Biochemist: The target is a DUF2288 domain-containing protein from Gammaproteobacteria: MNDTAAELRARLNAETGPISWPELERHFARGVVVHVAPELDLVEVAARMVEDDRDSISAWMDAGQLGPATDAQARDWQTRRPDFWAVVAAPWVVIQEKSAG

The starting binder is an antibody Fv, numbered sequentially along each chain: VH: QVQLVESGGGVVRPGRSLRLSCAASGFTFSDYRMNWVRQAPGKGLEWVAYILPSEYFKYYRDSVKGRFTISRDDSKNTLYLQMNSLRTEDTAVYYCARIYNIFAAGPDDEDGMDVWGLGTTVTVSS VL: DIVMTQSPLSLSVTPGEPASISCRSSQSLLDLPGYNLLDWYLQKPGHSPQLLIYLASRRASGVPDRFSGSGSGTEYTLKISRVEAEDVGVYYCMQDFDIPFTFGQGTKLEIK

How does it sit?

Structural biologist: Every structure and binding change here is a computed prediction, unconfirmed by experiment. Heavy-chain Leu52 and Phe57 meet the target's helical Phe28, with Phe57 also reaching target Asp71, Ala74 and Arg75. The third heavy-chain loop touches target Pro68 and Trp92, while light-chain aspartates pair with target Arg26 and Arg30.

Biochemist: Is binding impaired by swapping light-chain proline 33 to threonine?

Structural biologist: No, predicted binding is enhanced, making this mutant the baseline. Proline rests on target Glu15, whereas threonine only grazes the patch around target Val88. The pose shifts and light-chain Asp31 gains a salt bridge to target Arg30, so the benefit may be indirect.

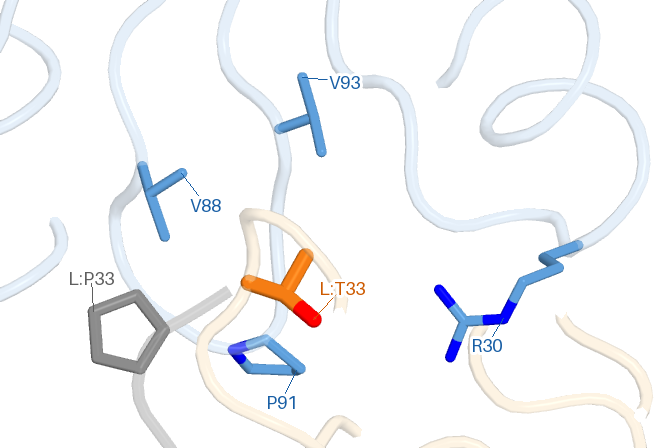
Light-chain proline 33 (gray, overlaid on the new pose) to threonine (orange), with target Arg30, Val88, Pro91 and Val93 (blue). Here and below, any dashes link polar atoms that lie close in one sampled model; some don't hold up in repeat predictions, and the text doesn't count them.

Biochemist: Would a mutant with heavy-chain tyrosine 59 to asparagine and phenylalanine 103 to valine bind less well?

Structural biologist: Yes, far less well in the prediction, with no reliable pose. Tyr59 hydrogen-bonds to target Glu25, and Phe103 covers target Val34, Pro68 and Trp92. Either shorter replacement might fall out of reach.

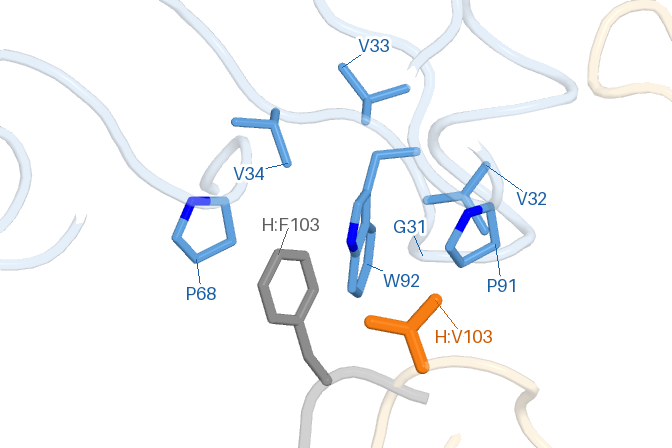
Heavy-chain phenylalanine 103 to valine, overlaid on the earlier pose near target Val34, Pro68 and Trp92.

Biochemist: Is heavy-chain tyrosine 59 to isoleucine, with proline 107 to isoleucine, a downgrade?

Structural biologist: Yes, a large predicted downgrade. Isoleucine cannot make the bond to target Glu25, and Pro107, which lies against target Pro91 and Trp92, may shape its loop. No dependable structure emerges to say more.

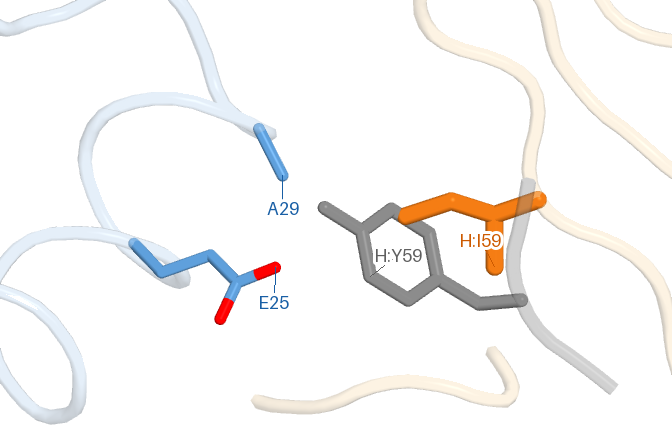
Heavy-chain tyrosine 59 to isoleucine, beside target Glu25 and Ala29.

Biochemist: Do heavy-chain tyrosine 56 to serine and light-chain threonine 33 to proline reduce the binder's hold?

Structural biologist: Yes, the modelled hold is reduced. Serine hydrogen-bonds to target Asp71 and Arg75, where tyrosine packs, but the pose shifts and light-chain Asp31 loses its bridge to target Arg30. Restoring proline could explain the setback alone.

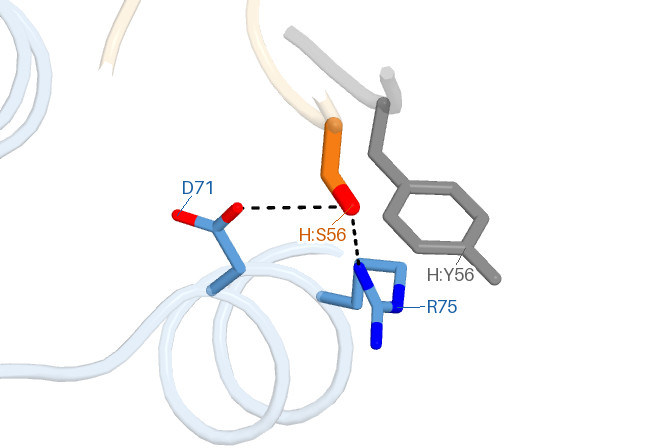
Heavy-chain tyrosine 56 to serine, beside target Asp71 and Arg75.

Biochemist: Is heavy-chain arginine 33 to glycine, with light-chain leucine 32 to arginine, bad news?

Structural biologist: Very bad news for predicted binding, and the placement is uncertain. Glycine forfeits the arginine's hydrogen bonds to the target backbone at Ala29 and Arg30. The other swap puts charge where leucine meets target His27 and nonpolar Val88.

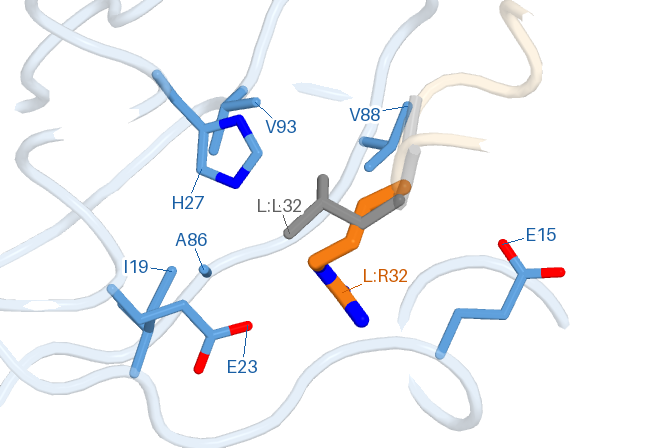
Light-chain leucine 32 to arginine, overlaid on the earlier pose near target His27, Val88 and Val93.

Biochemist: Are heavy-chain phenylalanine 57 to methionine and light-chain threonine 33 to alanine likely to make it stickier?

Structural biologist: No, it is expected to be less sticky. Threonine contributes little contact, so I suspect the loss of the ring against target Phe28, but the swaps come together and the pose is unresolved.

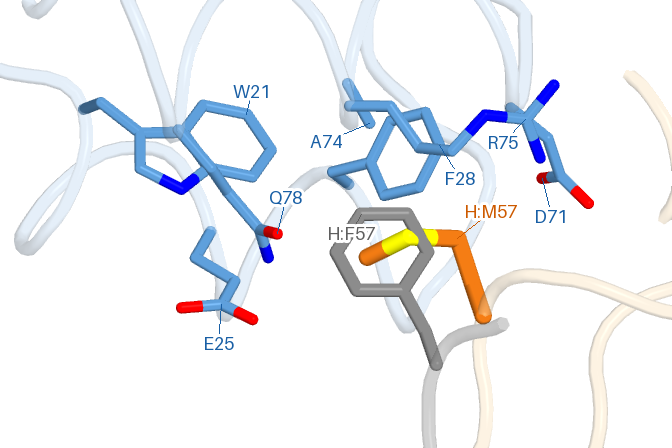
Heavy-chain phenylalanine 57 to methionine, among target Phe28, Asp71, Ala74 and Arg75.

Biochemist: Is binding impaired by heavy-chain tyrosine 59 to tryptophan?

Structural biologist: No, predicted binding is roughly preserved, and the baseline stays. Tryptophan keeps contact with target Ala29, although the bond to target Glu25 goes, as does heavy-chain Arg33's bond to that alanine. An aromatic ring may matter more here than the hydroxyl.

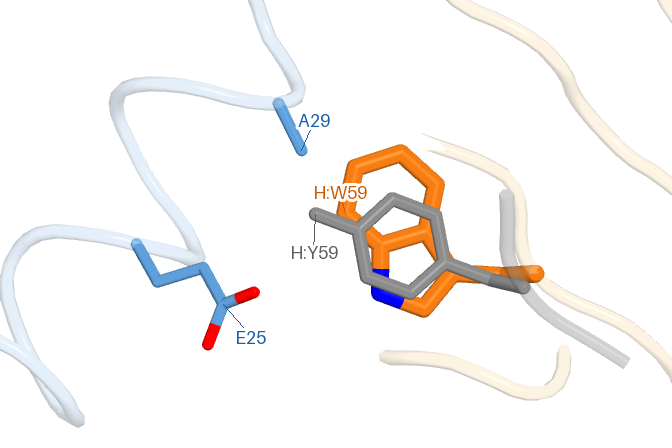
Heavy-chain tyrosine 59 to tryptophan, beside target Glu25 and Ala29.

Biochemist: Would the light-chain threonine 33 to aspartate mutant bind less well?

Structural biologist: Yes, less well as computed, with no trustworthy pose. Threonine skims target Val88, Pro91 and Val93, a greasy patch that probably suits a carboxylate poorly.

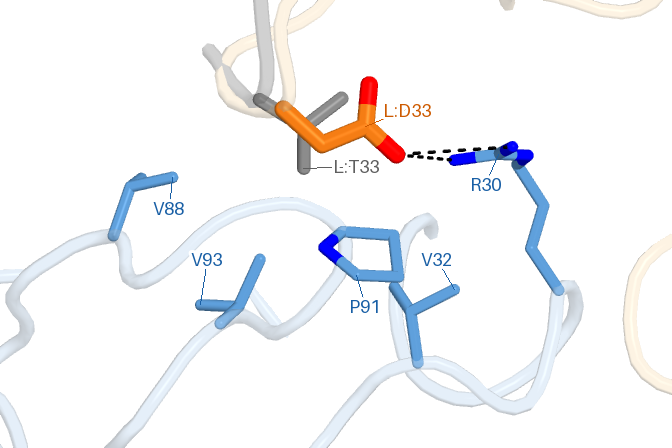
Light-chain threonine 33 to aspartate, near target Arg30, Val88, Pro91 and Val93.

Biochemist: Should heavy-chain tyrosine 56 to aspartate, with asparagine 101 to aspartate, count as a downgrade?

Structural biologist: Yes, a predicted downgrade. Tyr56 leans on target Asp71 and Arg75, while Asn101 has no steady partner. A new acid beside Asp71 might be repelled, but the mutant cannot be placed reliably.

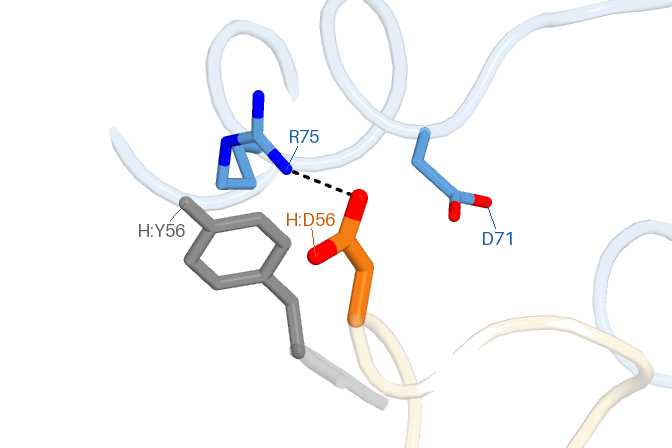
Heavy-chain tyrosine 56 to aspartate, beside target Asp71 and Arg75.

Biochemist: Do heavy-chain phenylalanine 103 to serine and aspartate 111 to tryptophan loosen the hold?

Structural biologist: No, the modelled hold becomes firmer, and both enter the baseline. Serine gives up target Val34 and Trp92, keeps Pro68, and bonds backbone to backbone with target Gly31. Where aspartate merely brushes target Arg30, tryptophan lies against target Pro91. Heavy-chain Ile102 also gains target Val32. Either swap could be responsible.

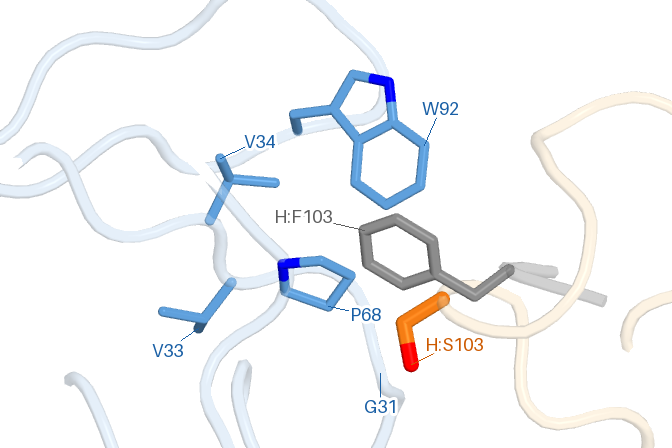
Heavy-chain phenylalanine 103 to serine, near target Gly31, Val34, Pro68 and Trp92.

Biochemist: Is heavy-chain leucine 52 to valine bad news for binding?

Structural biologist: Yes, the prediction is bad news. Leucine spans target Phe28 and Ala29, but valine, apparently too short, reaches only Ala29. Heavy-chain Ser103 also loses its contacts with target Gly31.

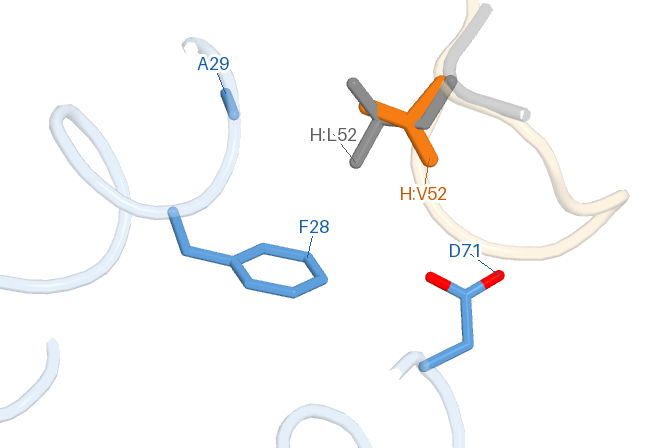
Heavy-chain leucine 52 to valine, near target Phe28, Ala29 and Asp71.

Biochemist: Would heavy-chain tyrosine 56 to serine and serine 103 to phenylalanine make it stickier?

Structural biologist: No, less sticky by prediction. Phenylalanine spreads across more of the target, including Val34 and Trp92, but lacks the backbone bond to Gly31. Ser56 bonds to target Arg75, while both it and heavy-chain Phe57 lose touch with target Asp71. Broader contact in one place apparently fails to cover these losses.

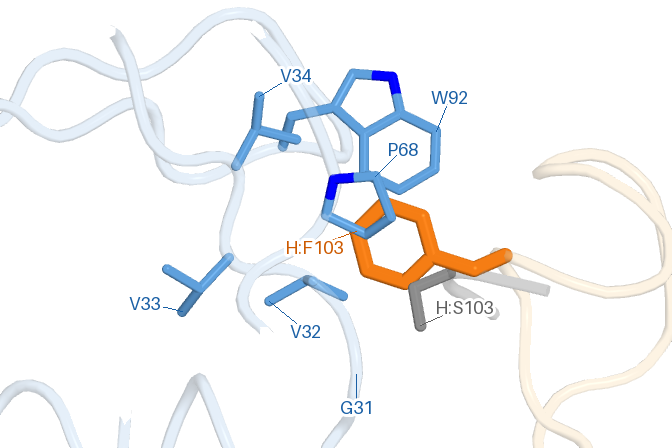
Heavy-chain serine 103 to phenylalanine, near target Gly31, Val34, Pro68 and Trp92.

Biochemist: Is binding impaired by heavy-chain serine 103 to tryptophan with light-chain aspartate 31 to leucine?

Structural biologist: Yes, predicted binding is severely impaired, with no convincing pose. Leucine cannot form the salt bridges to target Arg26 and Arg30, and tryptophan may crowd the approach to target Gly31.

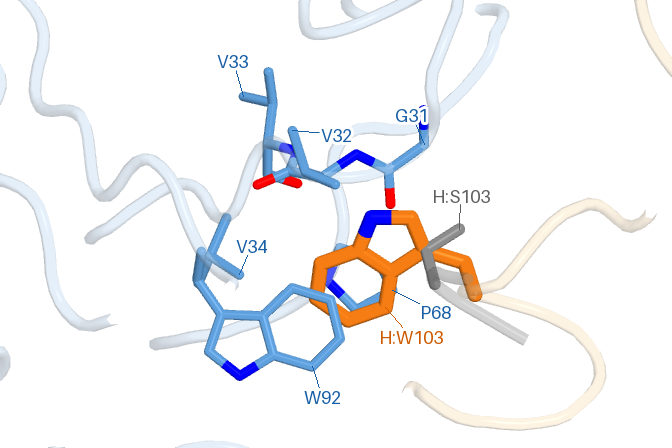
Heavy-chain serine 103 to tryptophan, near target Gly31, Pro68 and Trp92.

Biochemist: Would a mutant with heavy-chain serine 54 to lysine and phenylalanine 57 to arginine bind less well?

Structural biologist: Yes, far less well as modelled. Lysine loses serine's hydrogen bond to target Asp71 and finds no stable partner. Arginine forms salt bridges with target Glu25 and Asp71 and still touches Phe28, but abandons Ala74 and Arg75. Neighbouring contacts also go, so charge pairing seems a poor exchange for close fit.

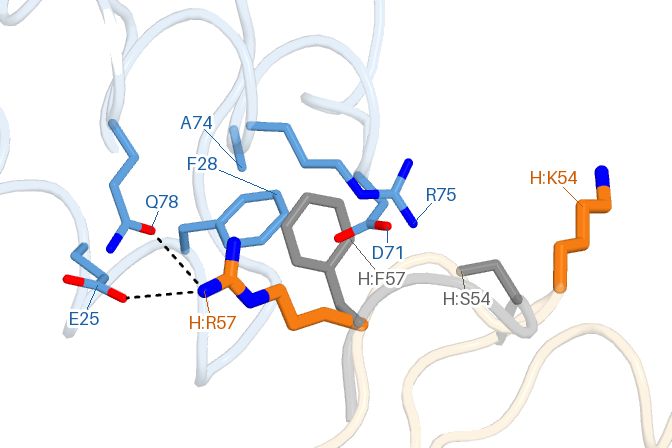
Heavy-chain serine 54 to lysine and phenylalanine 57 to arginine, with the old binder overlaid on the new pose near target Glu25, Phe28 and Asp71.

Biochemist: Is heavy-chain leucine 52 to tyrosine a downgrade?

Structural biologist: Yes, a steep predicted downgrade. The pose is uncertain, but leucine's place against target Phe28 and Ala29 probably lacks room for tyrosine.

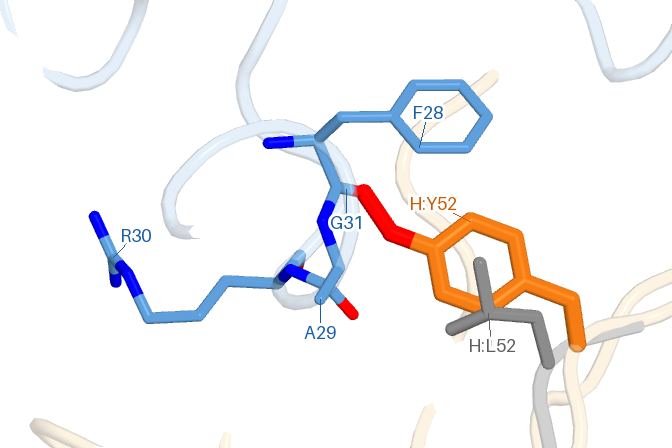
Heavy-chain leucine 52 to tyrosine, near target Phe28, Ala29, Arg30 and Gly31.

Biochemist: Do heavy-chain tyrosine 56 to tryptophan and phenylalanine 57 to threonine reduce the hold?

Structural biologist: Yes, the computed hold is reduced. Tryptophan keeps target Arg75 but loses Asp71. Threonine hydrogen-bonds to that aspartate yet surrenders target Phe28, Ala74 and Arg75, plausibly the greater cost.

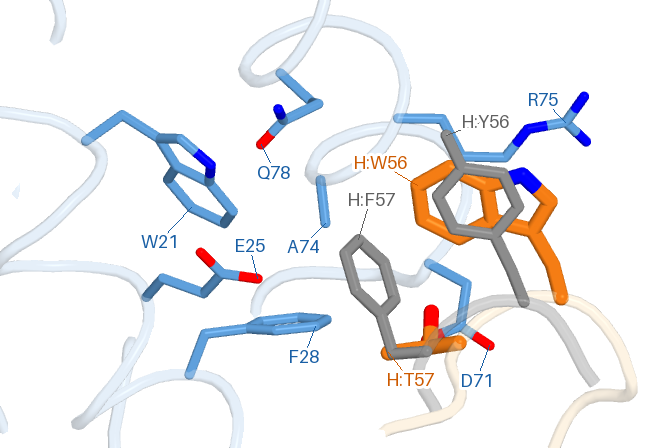
Heavy-chain tyrosine 56 to tryptophan and phenylalanine 57 to threonine, near target Phe28, Asp71, Ala74 and Arg75.

Biochemist: Is heavy-chain tyrosine 50 to phenylalanine, with tyrosine 100 to proline, bad news?

Structural biologist: No, good news for predicted binding, and both join the baseline. Phenylalanine trades a hydrogen bond to target Ala29's backbone for packing there. Tyr100 has no steady contact and proline only grazes target Arg30, but it may reshape the loop: heavy-chain Ile102 and Ser103 gain bonds to the target backbone at Arg30 and Gly31, though some packing elsewhere goes. Neither swap is tested alone.

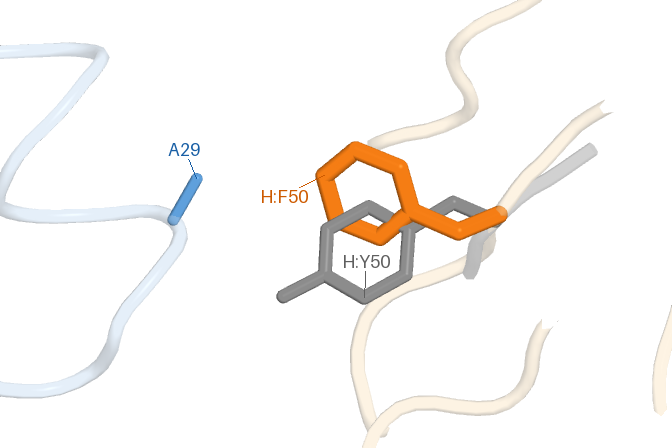
Heavy-chain tyrosine 50 to phenylalanine, beside target Ala29.

Biochemist: Which design comes out best?

Structural biologist: That mutant, predicted to bind far better than the start. It carries light-chain Thr33 and heavy-chain Phe50, Pro100, Ser103 and Trp111: VH: QVQLVESGGGVVRPGRSLRLSCAASGFTFSDYRMNWVRQAPGKGLEWVAFILPSEYFKYYRDSVKGRFTISRDDSKNTLYLQMNSLRTEDTAVYYCARIPNISAAGPDDEWGMDVWGLGTTVTVSS VL: DIVMTQSPLSLSVTPGEPASISCRSSQSLLDLTGYNLLDWYLQKPGHSPQLLIYLASRRASGVPDRFSGSGSGTEYTLKISRVEAEDVGVYYCMQDFDIPFTFGQGTKLEIK

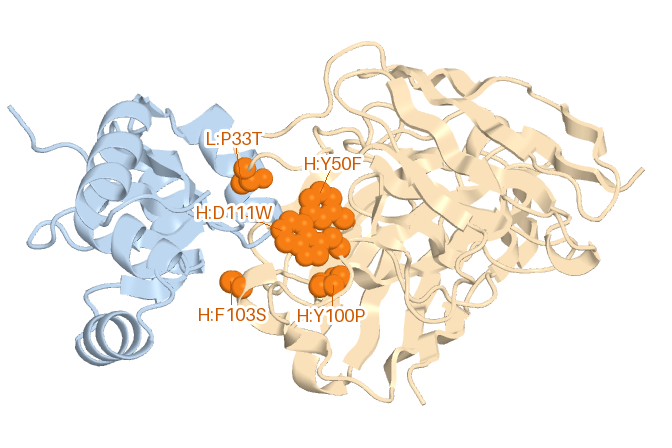
The final complex, with the target pale blue, the binder pale orange and side chains differing from the start as orange spheres.

Biochemist: What does this target want from a binder?

Structural biologist: The predictions favor well-fitted nonpolar groups around target Phe28 and Ala29: on the heavy chain, phenylalanine at 57, an aromatic at 59, and leucine at 52, where both valine and tyrosine fare worse. They favor a third heavy-chain loop that bonds to the target backbone, with small Ser103 accompanied by Trp111 against target Pro91. The polar anchors appear to be heavy-chain Ser54 at target Asp71 and light-chain Asp31 at target Arg26 and Arg30, though neither is varied alone.

They disfavor proline or aspartate at light-chain 33, and probably charge at light-chain 32, beside the target's valines. Mutants that exchange heavy-chain Phe57's packing for salt bridges or a hydrogen bond also fall behind.